# Editing a minibinder against a universal stress protein

A tyrosine sits between a leucine and an isoleucine on one strand of our target, a universal stress protein from Alphaproteobacteria. A 66-residue minibinder is modelled against this region, touching it with two helices. All structures and binding verdicts here are computed, and none has been checked by experiment.

Target sequence: MTDVVKKVYDTEDDNQRIFLVVVDNSEEMLVALRFACMRAKSLGGRVALFRDIEPSDYHHWAAVSDLMQQEAREAAEERLNELAQEVVELSGQIPALYIRAGPIEEELIALINEEPTISVLVLAASASKDGPGPLVSHLIGKGTNSCRIPITIVPGNLSASQIDALA

Starting binder: QDKKFSDKDKRMRLRELKRQYRLQKKFFRKLIRNAKEKGGNTEEYKKEYEQFEKYFRKRYEEIASQ

Predicted complex (target, then binder):
Amino acid sequence: MTDVVKKVYDTEDDNQRIFLVVVDNSEEMLVALRFACMRAKSLGGRVALFRDIEPSDYHHWAAVSDLMQQEAREAAEERLNELAQEVVELSGQIPALYIRAGPIEEELIALINEEPTISVLVLAASASKDGPGPLVSHLIGKGTNSCRIPITIVPGNLSASQIDALA
Amino acid sequence: QDKKFSDKDKRMRLRELKRQYRLQKKFFRKLIRNAKEKGGNTEEYKKEYEQFEKYFRKRYEEIASQ
């Protein structure tokens, strides 16, 4: 693929970094988001937001499955629009928005492979005593062999001022 | 990564690209509308919107030609 594939909404700069944030319902996701926004602002890069939606279990009833999938996608779009506004405010750049349907681990890796302009994956580790969270755990374990880009994992309990100083 | 693209795989990828396009376009329209209401600068957002349209067309053609 040519240099054009490396650019997402880029006007002139072939080396723009794209920081990918996985959007979920966790509190620590907002830490990863802020970190990515501050890094993008500092480096002149962009943020990409990825939201996964669960596959439907109602495959026997195609019309019901389509309706449930549409409702899940609409909810994901609404959430991404809210966070995208925050990304513009924090980073000064318009984020790329991605929604995929399927198992999150597989869809995340597929997106990274299909969009070569994505250059860094940013995750936040849960501060819970139950571990850093299922996606972080998966990627450190079996998932790292299939991820072509660096993964930045930040502590999920950082304050905004701590994030801004570190980014 | 699969070196072979079936017609089904191509159609699925194009459908997803179109969904991403609509999502992204909707957000650009929101940004431009909000900037207009505040009397702010819309020209930067419009320029980025034009580049987004160019990017989408290139991606669409790349996938369609595979």

Each trial edits the best design so far, called the parent.

## 1. Q51M

Problem: Binder Gln51, on helix 2, grazes target Tyr9 and Asp10. Does Q51M compromise binding?

Solution: No, it is predicted to match the parent, which stays. Methionine rests against target Glu12, apparently adding little.

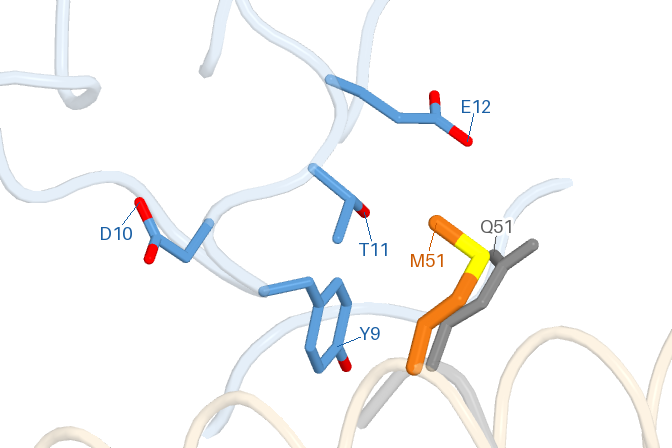
Q51M near target Tyr9, Asp10 and Glu12, with the old side chain gray, the new one orange and target residues blue. Here and below, any dashes link polar atoms that lie close in one sampled model; the description keeps to bonds found in a majority of the models.

## 2. E16H

Problem: Binder Glu16, on helix 1, forms a salt bridge with target Arg73. Does E16H make binding stronger, weaker or no different?

Solution: Much stronger, by prediction, and this becomes the parent. His16 lies against target Arg100 and hydrogen-bonds to it and Glu114. Histidine can both donate and accept hydrogen bonds, which probably suits this oppositely charged pair. Binder Arg13, Leu23 and Gln24 gain contacts with target Glu114, Tyr98 and Ala96, respectively, while binder Tyr55 loses its hydrogen bond to target Glu115.

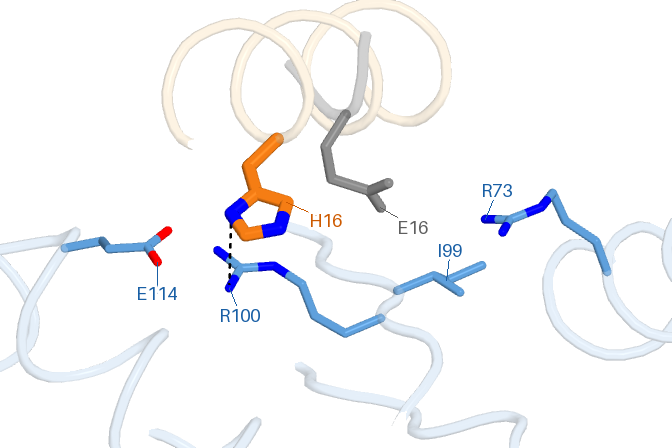
E16H with target Arg73, Arg100 and Glu114.

## 3. K8A and Q20S

Problem: On binder helix 1, Lys8 has no lasting contact and Gln20 leans on target Tyr98. Is K8A with Q20S better, worse or equivalent?

Solution: Equivalent in the model, so neither is kept. Ser20 still touches Tyr98 and hydrogen-bonds to the target's Ile99 backbone. Losses elsewhere, including binder His16's bond to target Glu114, may offset the gains.

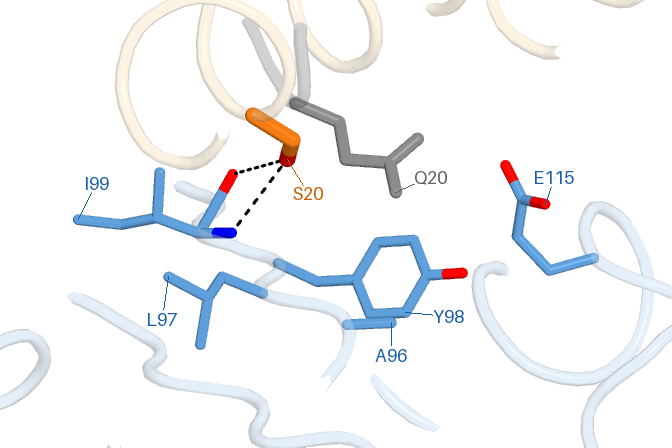
Q20S with target Tyr98 and Ile99.

## 4. Q24Y

Problem: Binder Gln24, on helix 1, hydrogen-bonds to the target backbone at Pro95 and Leu97 and nestles against Ala96 and Leu97. Does Q24Y compromise binding?

Solution: Yes, the predicted loss is large, and the parent stays. The variant has no reliably modelled pose. Tyrosine's rigid ring probably cannot reproduce the amide's fit against the backbone.

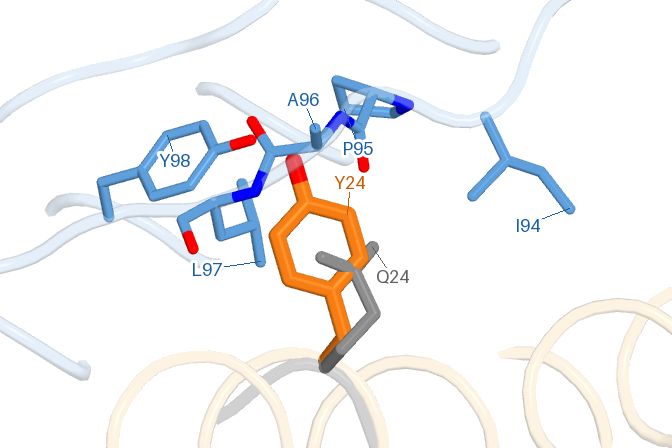
Q24Y laid onto the parent's pose, with target Pro95, Ala96 and Leu97.

## 5. K26R

Problem: Binder Lys26, on helix 1, forms a salt bridge with target Glu77. Where does K26R belong: stronger, weaker or unchanged?

Solution: Predicted binding is unchanged, and lysine stays. Arginine makes the same bridge, suggesting that either positive side chain serves.

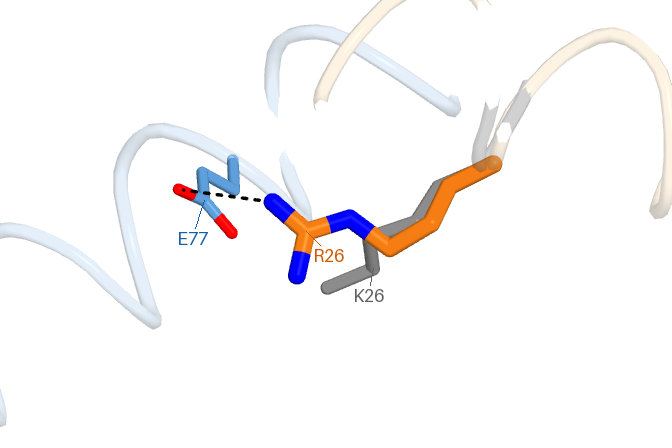
K26R with target Glu77.

## 6. M12Q and Q24T

Problem: On binder helix 1, Met12 brushes target Glu114, while Gln24 bonds to the target backbone. Is M12Q with Q24T better, worse or equivalent?

Solution: Far worse, as computed, and both are dropped. Gln12 has no steady partner, and Thr24 only skims target Leu97. The hydrogen bond to target Glu114 and the salt bridge to Glu77 also disappear. Threonine may be too short to reach the backbone, though neither edit is tested alone.

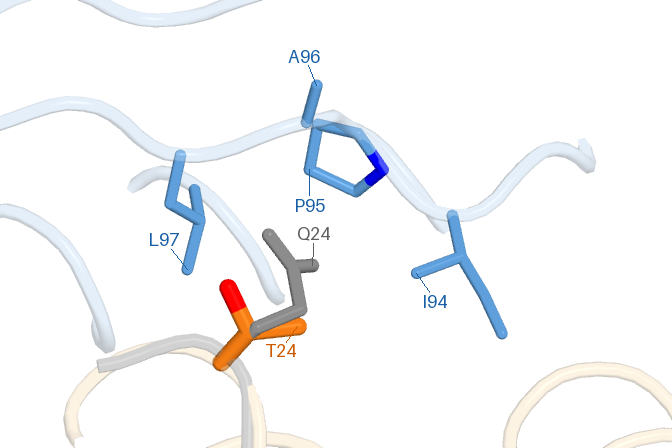
Q24T with target Pro95, Ala96 and Leu97.

## 7. Q24V and E48L

Problem: Binder Gln24 holds the target backbone, and Glu48, on helix 2, pairs with target Arg46 and touches Ile94. Do Q24V and E48L compromise binding?

Solution: Yes, severely in the prediction, so the parent stands. No trustworthy pose emerges. Valine cannot make side-chain hydrogen bonds and leucine cannot form a salt bridge, so either could contribute.

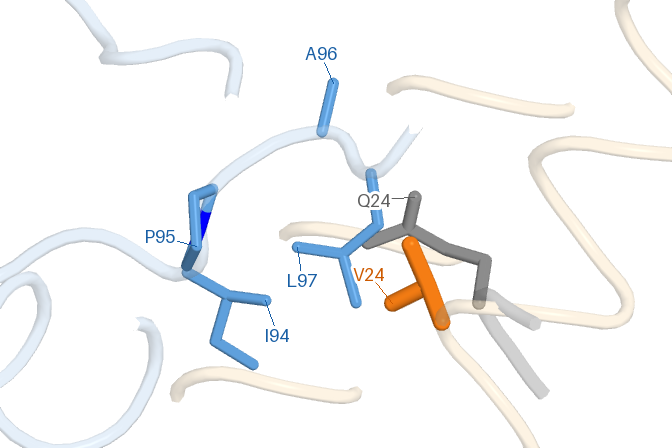
Q24V with target Ile94, Pro95 and Leu97.

## 8. M12L and F27I

Problem: On binder helix 1, Met12 grazes target Glu114, while Phe27 covers target Asn81, Ala84, Gln85, Val88, Ile94 and Leu97. Do M12L and F27I strengthen binding, weaken it or leave it alone?

Solution: They greatly weaken predicted binding and are discarded. Leu12 finds no lasting contact, and Ile27 reaches only target Asn81 and Leu97. Isoleucine probably underfills the space the ring occupied, although M12L may share the blame.

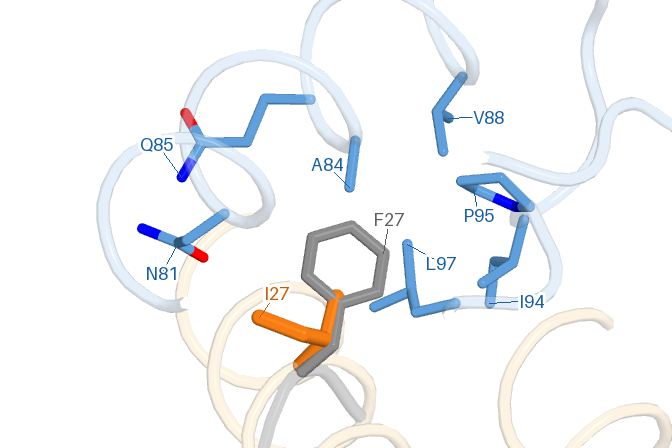
F27I with target Asn81, Val88, Ile94 and Leu97.

## 9. Q24N

Problem: Binder Gln24 bonds to the backbone of target Pro95 and Leu97. Is Q24N better, worse or equivalent?

Solution: Equivalent by prediction, and glutamine stays. Asn24 loses the Pro95 bond but still touches Leu97 and bonds to its backbone. A shorter amide seems sufficient, pointing to hydrogen bonding as this position's main job.

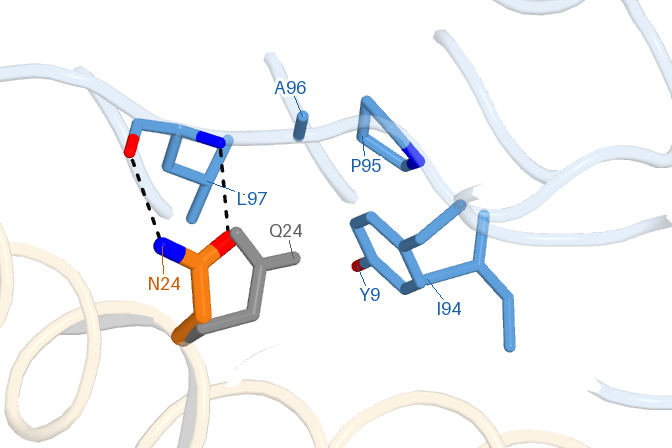
Q24N with target Pro95, Ala96 and Leu97.

## 10. E48Q and E62W

Problem: On binder helix 2, Glu48 bridges to target Arg46 and touches Ile94, while binder Glu62 has no steady contact. Do E48Q and E62W compromise binding?

Solution: No, predicted binding improves, and both enter the parent. Gln48 trades the salt bridge for hydrogen bonds to the target backbone at Gly92 and Ile94, lying against Gln93 and Ile94. Trp62 makes no lasting contact. Nearby, binder Tyr45 shifts from target Ile94 to Val88, binder Phe28 leaves Ile94, and binder Arg59 meets target Pro116. The amide's fit to the loop is a plausible cause, but the credit belongs to the pair.

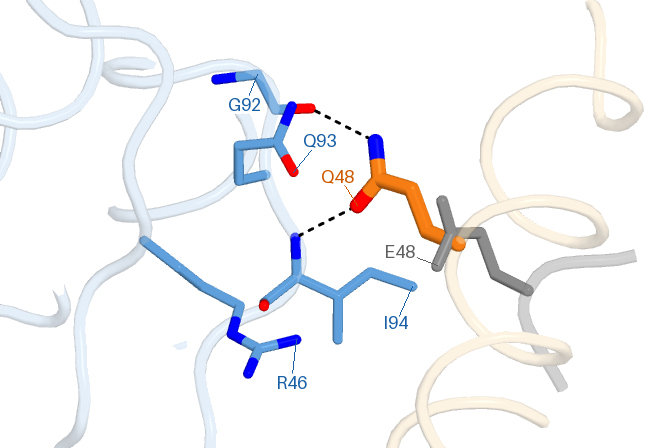
E48Q with target Arg46, Gly92, Gln93 and Ile94.

## 11. E44K

Problem: Binder Glu44, on helix 2, has no regular target partner. Is binding with E44K stronger, weaker or unchanged?

Solution: Unchanged in the model, so the parent remains. Lys44 merely brushes target Gly92, probably too lightly to matter.

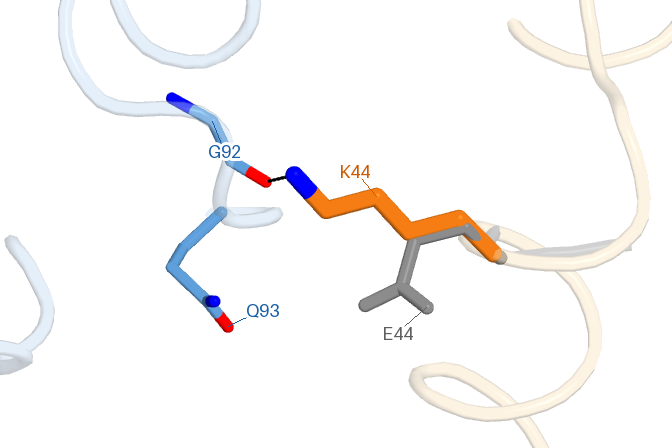
E44K with target Gly92 and Gln93.

## 12. Q20S and F56Y

Problem: Binder Gln20 touches target Tyr98, while binder Phe56, on helix 2, has no stable contact. Is Q20S with F56Y better, worse or equivalent?

Solution: Computed binding is equivalent, and neither is kept. Ser20 retains the Tyr98 contact and Tyr56 gains none. Binder Gln51 bonds to target Arg46, perhaps balancing binder Gln24's lost packing against target Ala96 and Leu97.

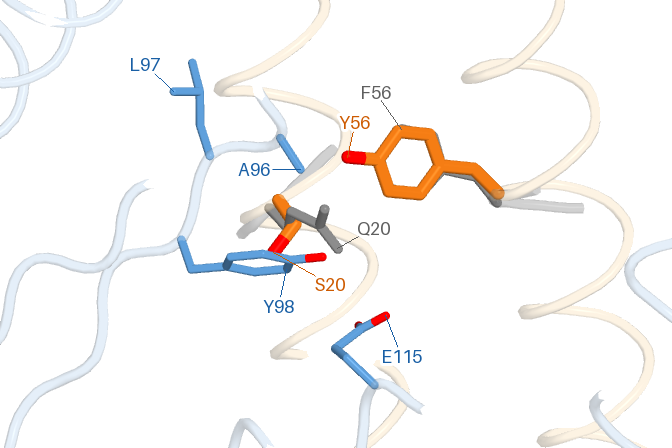
Q20S and F56Y with target Tyr98 and Glu115.

## 13. Y55K

Problem: Binder Tyr55, on helix 2, hydrogen-bonds to target Glu115 in this parent and rests on Thr117. Does Y55K compromise binding?

Solution: No, the prediction is about level, and tyrosine stays. Lys55 holds no steady contact, and binder Arg59 leaves target Pro116. These contacts apparently contribute little.

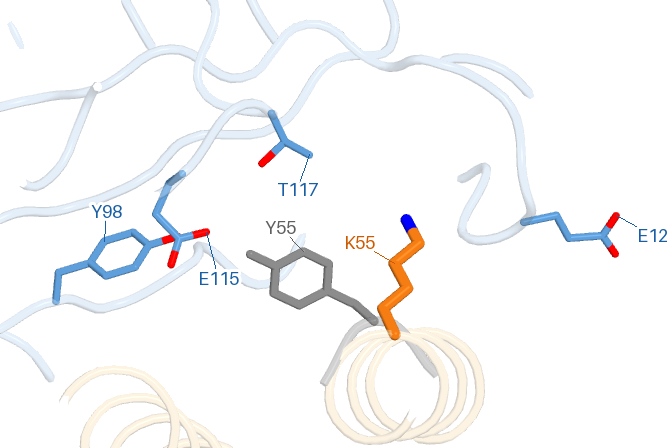
Y55K with target Glu115 and Thr117.

## 14. Q24A and Q48E

Problem: Binder Gln24 bonds to the target backbone at Pro95 and Leu97, and binder Gln48 does so at Gly92 and Ile94. Do Q24A and Q48E give stronger, weaker or unchanged binding?

Solution: Much weaker, by prediction, and both are rejected. The binder takes a different pose, with Ala24 against target Tyr58 and Met68, and Glu48 against target Trp61. Earlier parents held the usual site with Glu48, so losing the amide at 24 is the likelier cause, though it is not isolated.

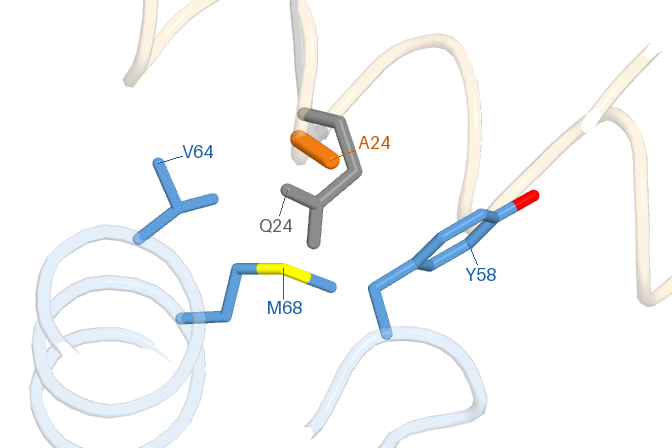
Q24A with the parent laid onto the variant's pose, beside target Tyr58, Val64 and Met68.

## 15. Q20S and E53V

Problem: Binder Gln20 meets target Tyr98, and binder Glu53, on helix 2, lacks a steady partner. Is Q20S with E53V better, worse or equivalent?

Solution: Equivalent as modelled, so the parent holds. Ser20 keeps touching Tyr98, and Val53 stays unengaged. Binder Gln51 and Phe52 gain contacts with target Arg46 and Pro95, respectively, possibly compensating for looser packing by binder Gln24.

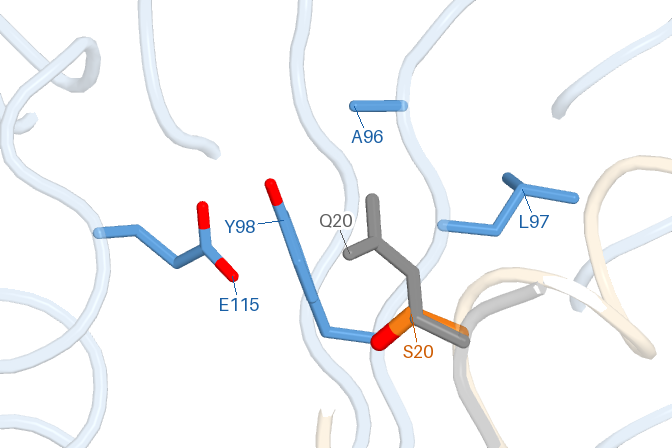
Q20S with target Ala96, Leu97 and Tyr98.

## 16. R19E

Problem: Binder Arg19, on helix 1, has no persistent contact in this parent. Does R19E compromise binding?

Solution: No, it is expected to match the parent and is not adopted. Glu19 only grazes target Arg73, so the opposite charges probably meet too loosely to help.

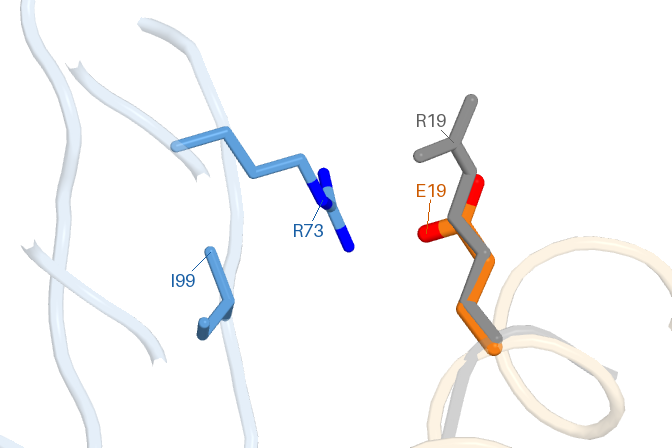
R19E with target Arg73 and Ile99.

## 17. N34H

Problem: Binder Asn34, on helix 1, lightly touches target Gln85. Is binding with N34H stronger, weaker or unchanged?

Solution: Unchanged by prediction, and asparagine stays. His34 touches Gln85 just as lightly, suggesting a peripheral position. Binder Arg13 loses contact with target Glu114 at no evident cost.

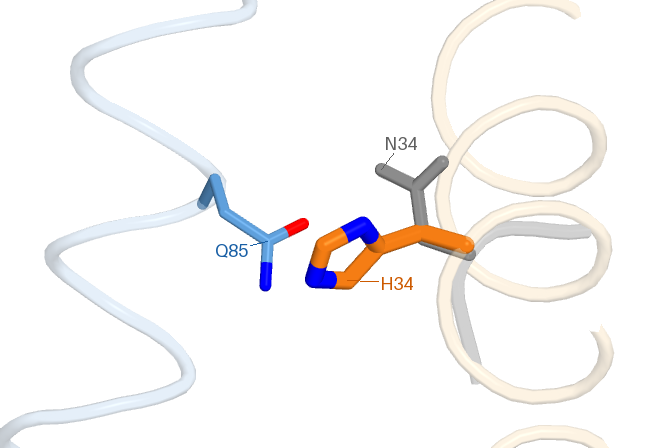
N34H with target Gln85.

## What this target wants

The best design comes from trial 10 and carries E16H, E48Q and E62W. It has a confidently modelled interface and is predicted to bind far better than the start.

Final binder: QDKKFSDKDKRMRLRHLKRQYRLQKKFFRKLIRNAKEKGGNTEEYKKQYEQFEKYFRKRYEWIASQ

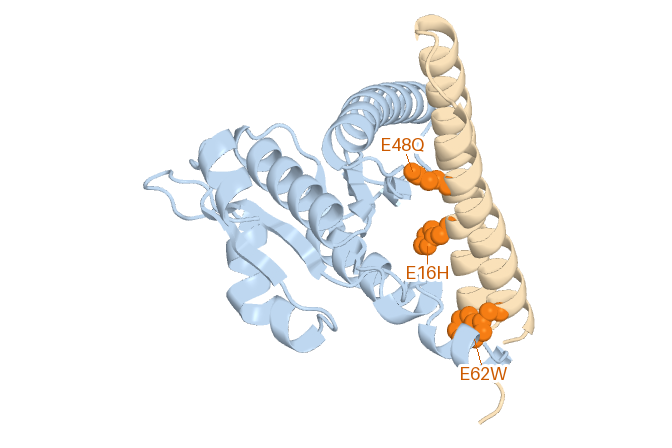
The final complex, with the target pale blue, the binder pale orange and the E16H, E48Q and E62W side chains as orange spheres.

The predictions favor histidine at binder position 16, linking target Arg100 and Glu114, and an amide at 24, glutamine or asparagine, bonding to the target's Leu97 backbone. They also favor binder Gln48 against the target loop at Gly92 and Ile94, though that gain comes together with binder Trp62.

Alongside these polar anchors, the favored design packs binder Leu23, Phe27 and Leu31 over a hydrophobic patch that includes target Val88, Ile94 and Leu97. A broad ring appears preferable at binder position 27, and either lysine or arginine at 26 pairs with target Glu77. Binder positions 19, 20, 34, 44, 51 and 55 tolerate the edits tried.

The predictions argue against removing the amide at 24, since every variant lacking it fares far worse, and, on the evidence of one paired edit, against shrinking binder Phe27.